# Designing a minibinder for a minor tail protein

Our target is a minor tail protein from a marine sediment metagenome.

Target sequence: MAKGDLTVFEEFALDIGSKLHQLDTDTHKLALIQTAAETGAVVATNASPTWGDFSAAEVASGNGYATGGETVASTALTEAAGVAKFDGADVTWSQNASGFTNARSAILYSSTATSSNAICYVDLGSSNVSLQDGDITVAWNASGILTITVS

Starting binder: RRRRAATPEQRARILRAFAESQLPDLFPEPEADEDYVDGRWKIDLDGEPLWLRIYLDPKTRTLRFELYDDDD

In silico complex, binder last:
């Protein structure tokens, strides 16, 4: 697992089929947590990933970080040439001298889903990431957050 | 159940339903096959009963939809 890697929870496939996500209309939030990727609940095989599984490890609120994270702007589900894509704007937290110092991963979740079901996690690297040291941006892949195909 | 390759028309319909948040409307009966980590649901595609499998390809961050014949 490397800095910047995005891993979709395996349960997301079941959650889609169980009608727990409306990717085109849900509000999606990206939140920062102290737990490293591939540790504890931050694993692809989490059987029931919801924001509640991670919120105890959320970075300190205030000073540039709002509890629950930032809304991912302009999320859209589009289709072209037989491939659907879920995408959204990059998310940035602005540097703050009193901000959190200890982010290790980010959780993308649907805040409007009844259980706030989580979609994926992003590895922020092997060291604590501090808002005191500069802006923090999570940038999505050019091909989108994830893709959908039919075989 | 035998896997069935989606026709171009079926592929477009499933992707369009997904993209337009109409995927729940493809599930005329609320069934799930609990033998899989992902899921399979019975759907009706223009009067043809099929099973839809939804799973994650772990290498590519791609959610894959596959069709299977009803095994009756």
């Amino acid at each position: 697992m490397a800095k910047g890697d995005l891993t979709v929870f395996e349960e997301f496939a079941l959650d889609i089929g169980s009608k727990l996500h409306q990717l085109d209309t849900d509000t999606h939030k990206l939140a920062l947590i102290q737990t490293a990727a591939e540790t504890g609940a931050v694993v692809a095989t989490n059987a029931s990933p919801t924001w509640g599984d991670f919120s105890a490890a959320e970075v300190a609120s205030g000073n540039g970080y709002a509890t629950g994270g930032e809304t991912v702007a302009s999320t859209a589900l589009t289709e072209a040439a037989g491939v659907a894509k879920f995408d959204g704007a990059d998310v940035t937290w602005s540097q703050n001298a009193s901000g959190f110092t200890n982010a290790r991963s980010a959780i993308l979740y649907s805040s409007t889903a009844t259980s706030s079901n989580a979609i994926c996690y992003v590895d922020l690297g092997s060291s604590n990431v501090s808002l005191q040291d500069g802006d923090i941006t999570v940038a999505w892949n050019a091909s989108g957050i994830l893709t959908i195909t039919v075989s | 159940r035998r896997r069935r390759a989606a026709t171009p028309e079926q592929r477009a319909r499933i992707l369009r339903a997904f993209a337009e948040s109409q995927l729940p409307d493809l599930f005329p009966e609320p069934e799930a096959d609990e033998d899989y980590v992902d899921g399979r649901w019975k759907i009706d595609l223009d009067g043809e009963p099929l099973w839809l499998r939804i799973y994650l390809d772990p290498k590519t961050r791609t959610l894959r939809f596959e069709l299977y014949d009803d095994d009756d």

The structures and binding effects that follow are computed estimates, and experiments would be needed to confirm them.

## The binder's loops, helices and strands

Against the starting design, our first template, the V37P/D38S mutant roughly ties on predicted affinity. In this binder loop, V37 grazes target E10 and L14, while proline keeps no steady contact. Position 38 brushes target L14 either way. These side chains seem to contribute little, and we keep the template.

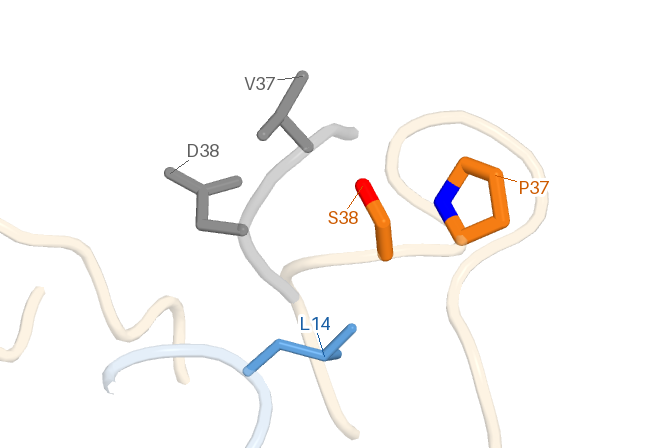
V37P/D38S near target L14, with the old binder laid onto the new pose, old side chains gray, new ones orange and target residues blue. Here and below, any dashes link polar atoms that lie close in one sampled model; the text goes by what most predictions agree on, which may be fewer bonds.

Next we assess W41L/R64T, and its predicted binding is weaker than the template's. In the binder's first strand, W41 lies against target L14 and G17 and hydrogen-bonds to the G17 backbone. In the third, R64 hydrogen-bonds to target T149. The mutant cannot be placed reliably, and either shorter side chain could be responsible.

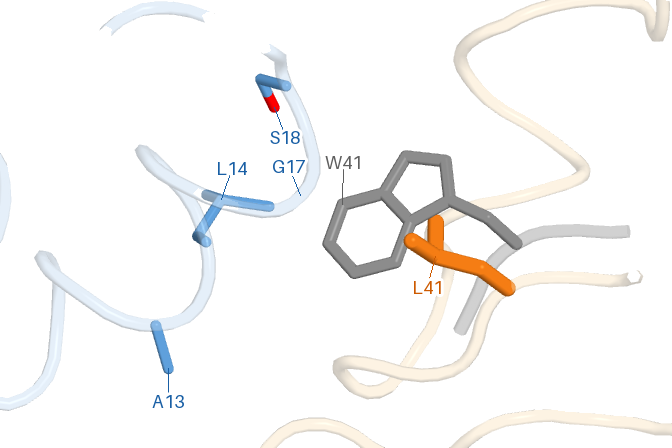
W41L with target A13, L14, G17 and S18.

Consider F18R/P24L: it weakens predicted affinity. F18, on the binder's first helix, nestles among target I16, L23, L77 and I148, and P24, on the second, rests against target K19. No dependable complex emerges. A charge in that greasy pocket is the natural suspect, though the two mutations are not separated.

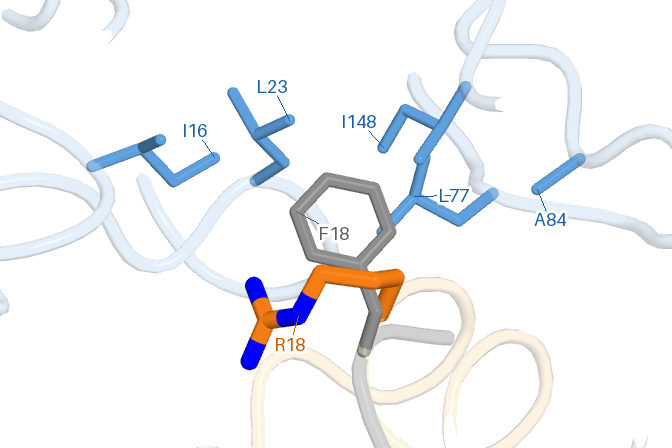
F18R with target I16, L23, L77, A84 and I148.

After R11D/L23F, predicted affinity is lower. R11, on the first helix, leans on target V150 and hydrogen-bonds to its backbone, while binder L23, on the second, only grazes target I16. The mutant's position is uncertain. Aspartate cannot donate that hydrogen bond, although the bulkier phenylalanine may also matter.

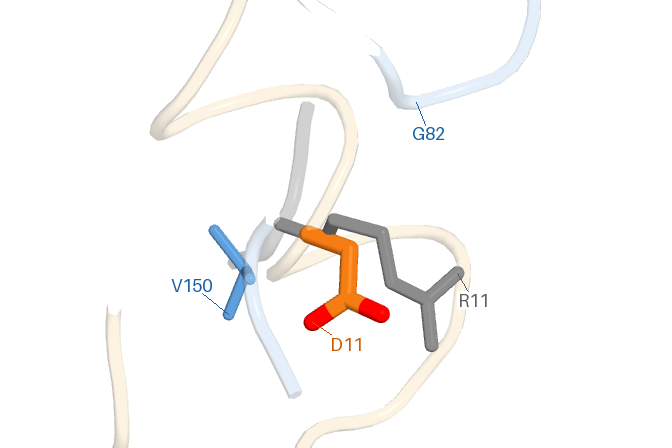
R11D with target G82 and V150.

## The pocket around target L77

With F18L, predicted binding is about unchanged. Leucine keeps target L77 and I148 but gives up I16 and L23. Nearby, binder A19 reaches target L77, and binder L15 leaves target I148 and T149. The pocket apparently does not require an aromatic ring. The template stays.

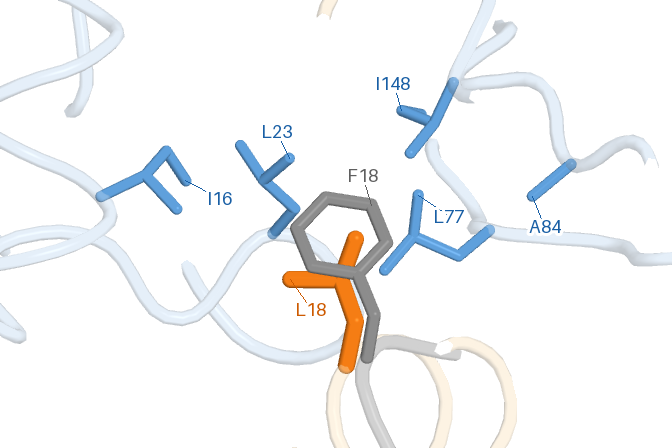
F18L with target I16, L23, L77, A84 and I148.

Against the template, F18L/E34D wins on predicted affinity. L18 now touches target I16 as well as L77 and I148. Binder L15 trades target I148 and T149 for A84, A19 meets target L77, and S21 swaps its hydrogen bond to target D24 for packing against Q22. Since F18L alone ties, E34D seems to matter, but this loop position has no steady target contact before or after, so the contacts don't explain how. Both mutations enter the template.

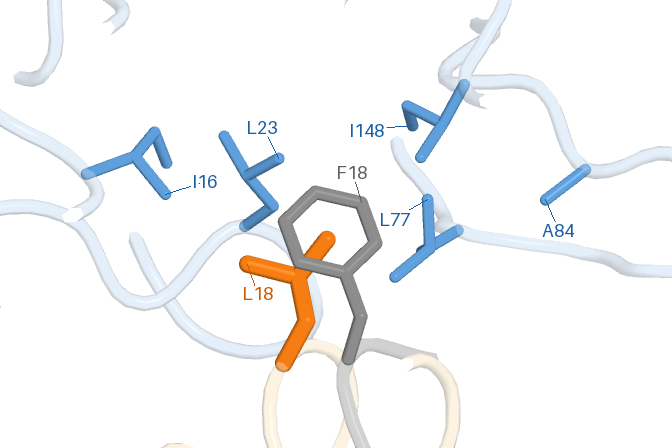
F18L, from the F18L/E34D mutant, with target I16, L23, L77, A84 and I148.

For L18Q, modelled binding is weaker than the new template's. Glutamine reaches the same target residues, I16, L77 and I148. Elsewhere some contacts return, while binder A6 loses its backbone bond to target S151. The likely cost is burying a polar amide among hydrocarbons, so we keep leucine.

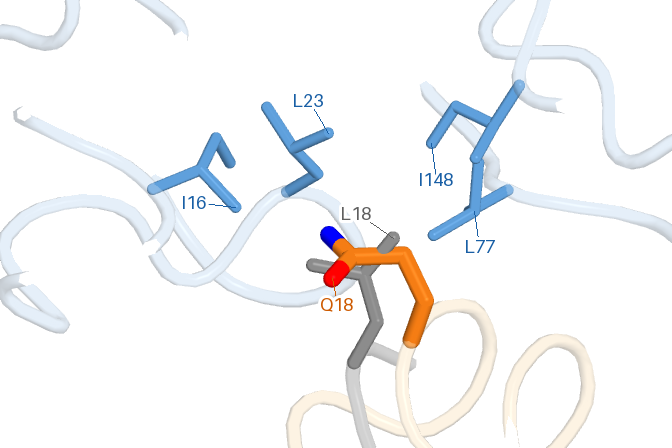
L18Q with target I16, L23, L77 and I148.

## The target's C-terminal strand

Now T62H: it lowers predicted affinity. T62 rests against target T149, in the binder strand that pairs backbone to backbone with the target. With histidine, the complex has no reliable arrangement. Threonine's small, branched side chain favors strands, and a ring may fit this seam poorly.

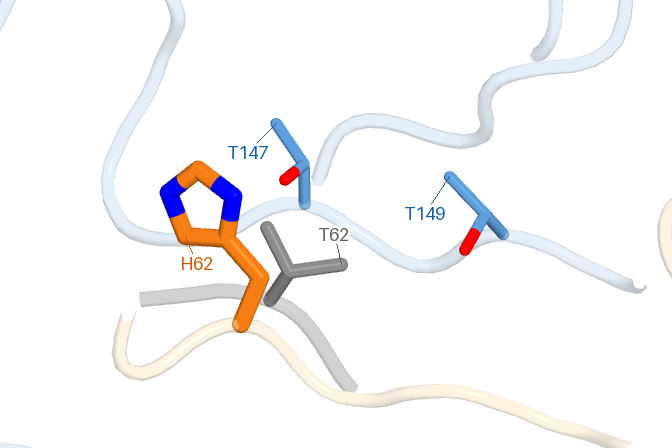
T62H with target T147 and T149.

After R11F/R64A, computed affinity is far lower. In the template, R11 lies against target V150 and R64 hydrogen-bonds to target T149. The mutant finds no convincing placement. Removing both arginines takes away positive charge and hydrogen-bond donors, but we cannot apportion the loss.

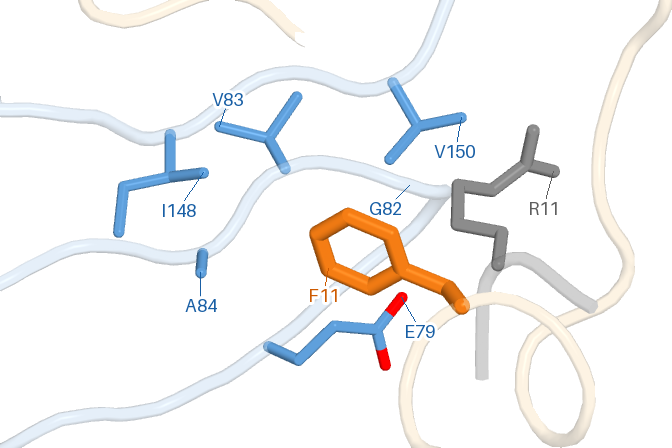
R11F with target E79, G82, V83, A84, I148 and V150.

With Y36W/T62Y, predicted binding suffers badly. Binder loop residue Y36 normally contacts target L14, and T62 contacts target T149. Both side chains grow, and the binding geometry becomes uncertain. Another ring at 62 echoes the histidine result, though tryptophan may share the blame.

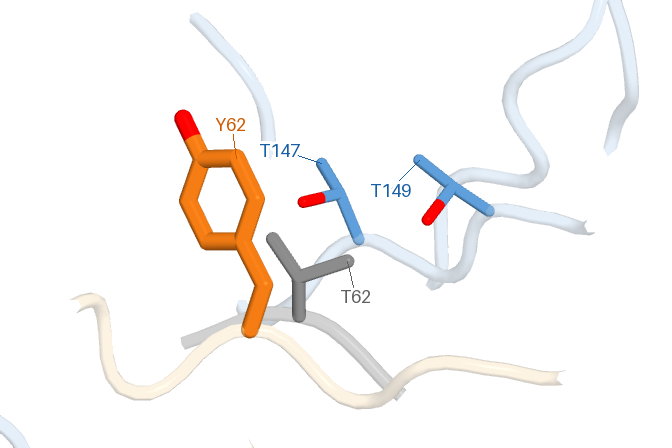
T62Y with target T147 and T149.

Against the template, R61I/R64K comes out ahead on predicted affinity. In the binder's third strand, I61 retains arginine's packing with target L6 and L146 and its backbone bond to T147. It sheds the contact with target N141 and the hydrogen bonds to S143, G144 and I145. K64 only brushes target T149, where arginine made a hydrogen bond. Meanwhile, binder R11 gains a salt bridge to target E79. A strand-favoring hydrophobe beside two leucines may be worth more than exposed hydrogen bonds, though this pair cannot establish that. We carry both mutations forward.

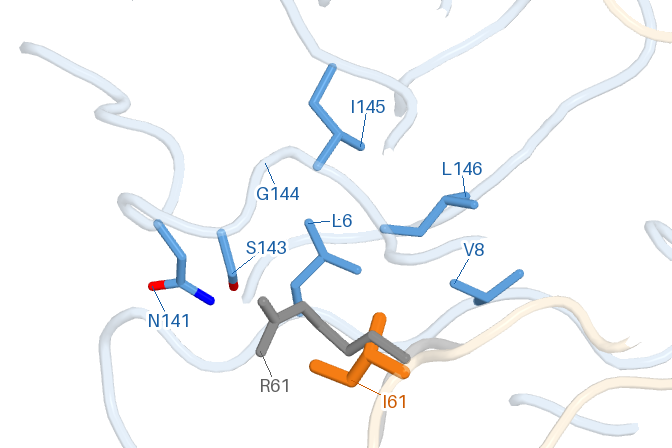
R61I with target L6, V8, N141, S143, G144, I145 and L146.

We then assess W41L/I61K, whose predicted binding is far weaker than the updated template's. W41 had covered target L14 and G17, and I61 had met target L6 and L146. The mutant cannot be confidently positioned. Shrinking one hydrophobic side chain and charging the other could each hurt.

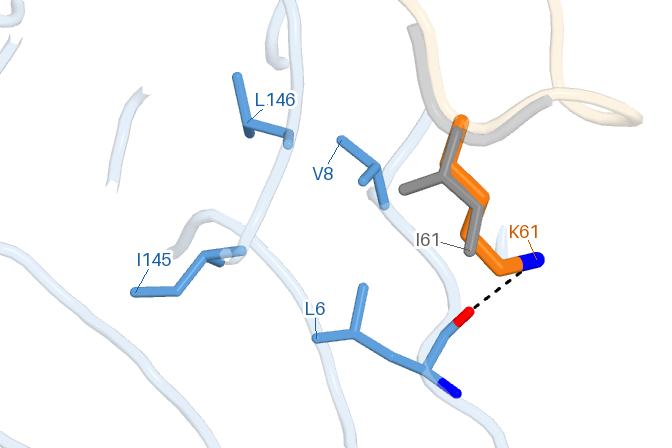
I61K with target L6, V8, I145 and L146.

## Around target K19 and L6

Take L23R/Y55F: it weakens predicted affinity. Binder L23 packs against target I16, whereas arginine hydrogen-bonds to the backbones of target I16 and H21 and lies along K19. Position 55, in the second strand, only grazes target A13 either way. The R11 salt bridge to target E79 disappears. A positive charge beside K19 may be unfavorable, but Y55F is not ruled out.

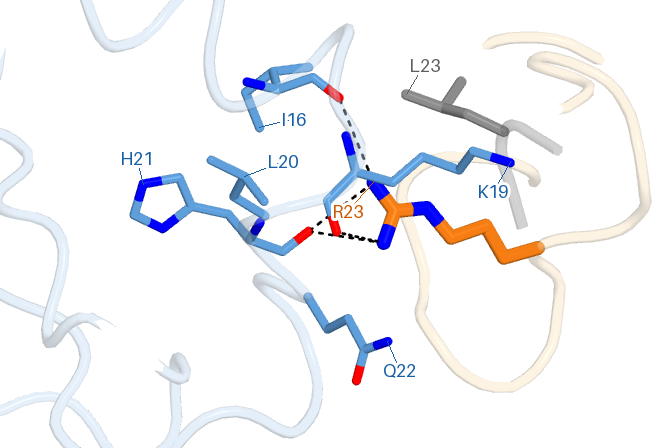
L23R with target I16, K19, L20, H21 and Q22, the old binder laid onto the new pose.

After I61R, predicted affinity is much lower. Arginine recovers hydrogen bonds to target S143 and G144, but loses target L146, and the R11 salt bridge to target E79 goes too. Because K64 stays, this mutant isolates position 61 and suggests that isoleucine drove the earlier gain. Notice that extra hydrogen bonds need not make a better design.

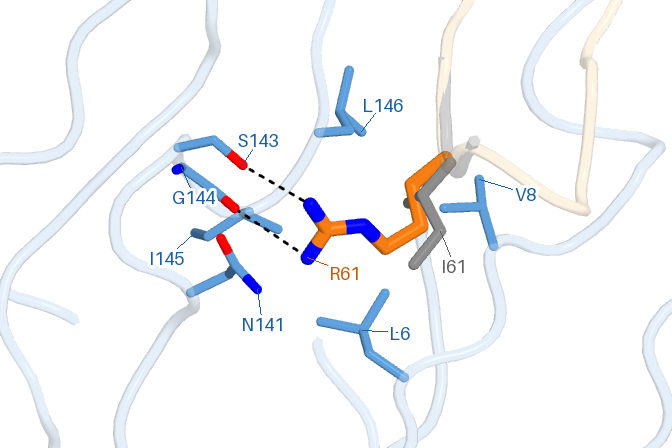
I61R with target L6, V8, N141, S143, G144, I145 and L146.

With P24E, predicted binding improves greatly. Glutamate lies against target K19 just as proline did, and binder S21 regains its hydrogen bond to target D24. A negative charge near the lysine plausibly helps, although no salt bridge appears, and replacing proline may also relax the local backbone. P24E joins the template.

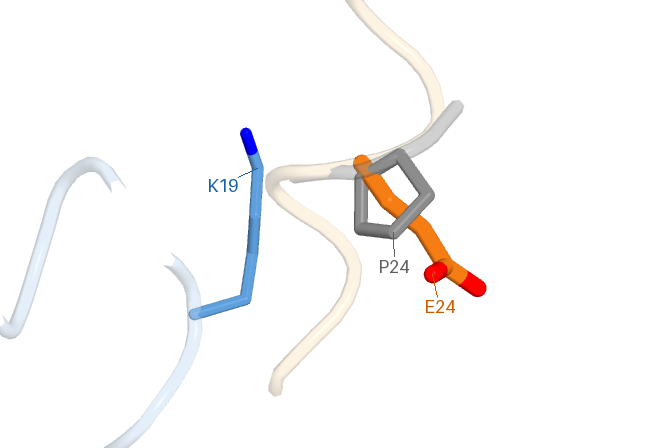
P24E with target K19.

## The edges of the interface

Against this template, S21R/I54V loses heavily on predicted affinity. Binder loop residue S21 hydrogen-bonds to target Q22 and D24, whereas arginine only packs against Q22. In the second strand, valine keeps target A13 but no longer reaches I16. Binder R11 also loses its bonds to target E79 and G82. Both mutations cost contacts, so either may contribute.

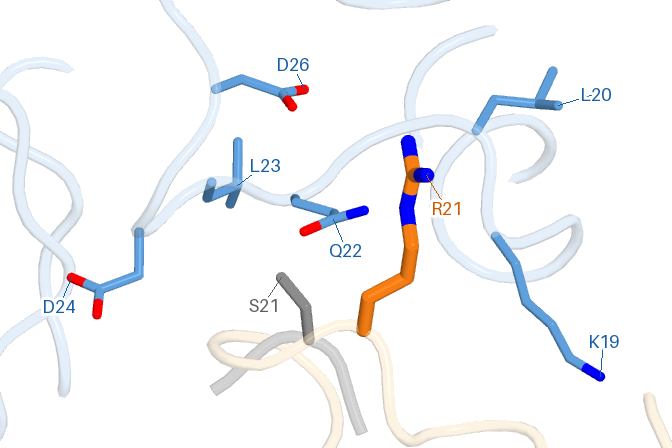
S21R with target K19, L20, Q22, L23, D24 and D26.

For R3E/I14F, predicted binding is far weaker than the template's. R3, in the binder's opening loop, hydrogen-bonds to target S151, and glutamate makes no lasting contact. On the first helix, F14 touches target V150 as isoleucine did, but R11 again loses target E79 and G82. Glutamate may be repelled by the target's terminal carboxylate, or the larger ring may shift the helix.

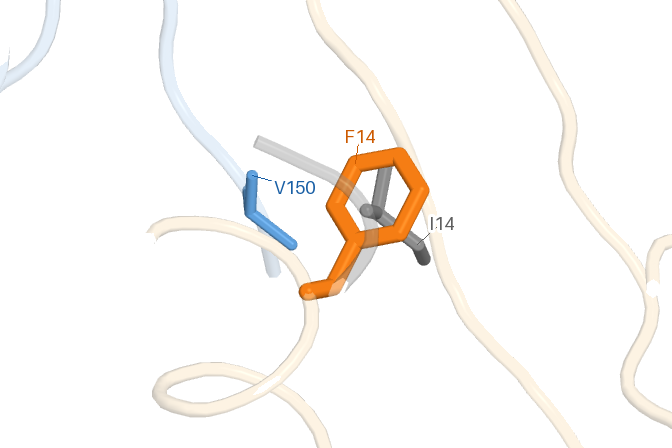
I14F with target V150.

## What this target wants

The best design overall carries F18L/P24E/E34D/R61I/R64K and is predicted to bind far better than the start, with a confidently modelled interface.

Final binder: RRRRAATPEQRARILRALAESQLEDLFPEPEADDDYVDGRWKIDLDGEPLWLRIYLDPKTITLKFELYDDDD

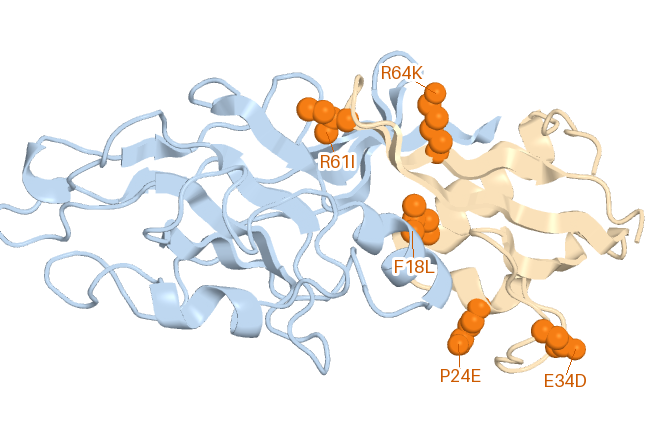
The whole final complex, with the target pale blue, the binder pale orange and side chains that differ from the start as orange spheres.

The predictions favor a binder strand paired with target T147, T149 and S151 through the backbones of I61, L63 and F65. Position 61 does best with a branched hydrophobe against target L6 and L146, and 62 with a small threonine. Binder L63 and F65 add hydrophobic packing, though neither was varied.

They also favor a nonpolar side chain at binder position 18, leucine or phenylalanine, in the pocket of target I16, L23, L77 and I148. Around it, the preferred design places glutamate at 24 beside target K19, serine at 21 by target Q22 and D24, and arginines at 3 and 11 facing target S151 and E79. Binder W41 covers target L14 and G17, and I54 meets A13 and I16. Support for keeping 3, 11, 21, 41 and 54 comes only from paired mutations, and the apparent benefit of D34 remains unexplained.

The predictions argue against polar or charged side chains at binder position 18, positive charge at 61, rings at 62 and, more tentatively, positive charge beside target K19.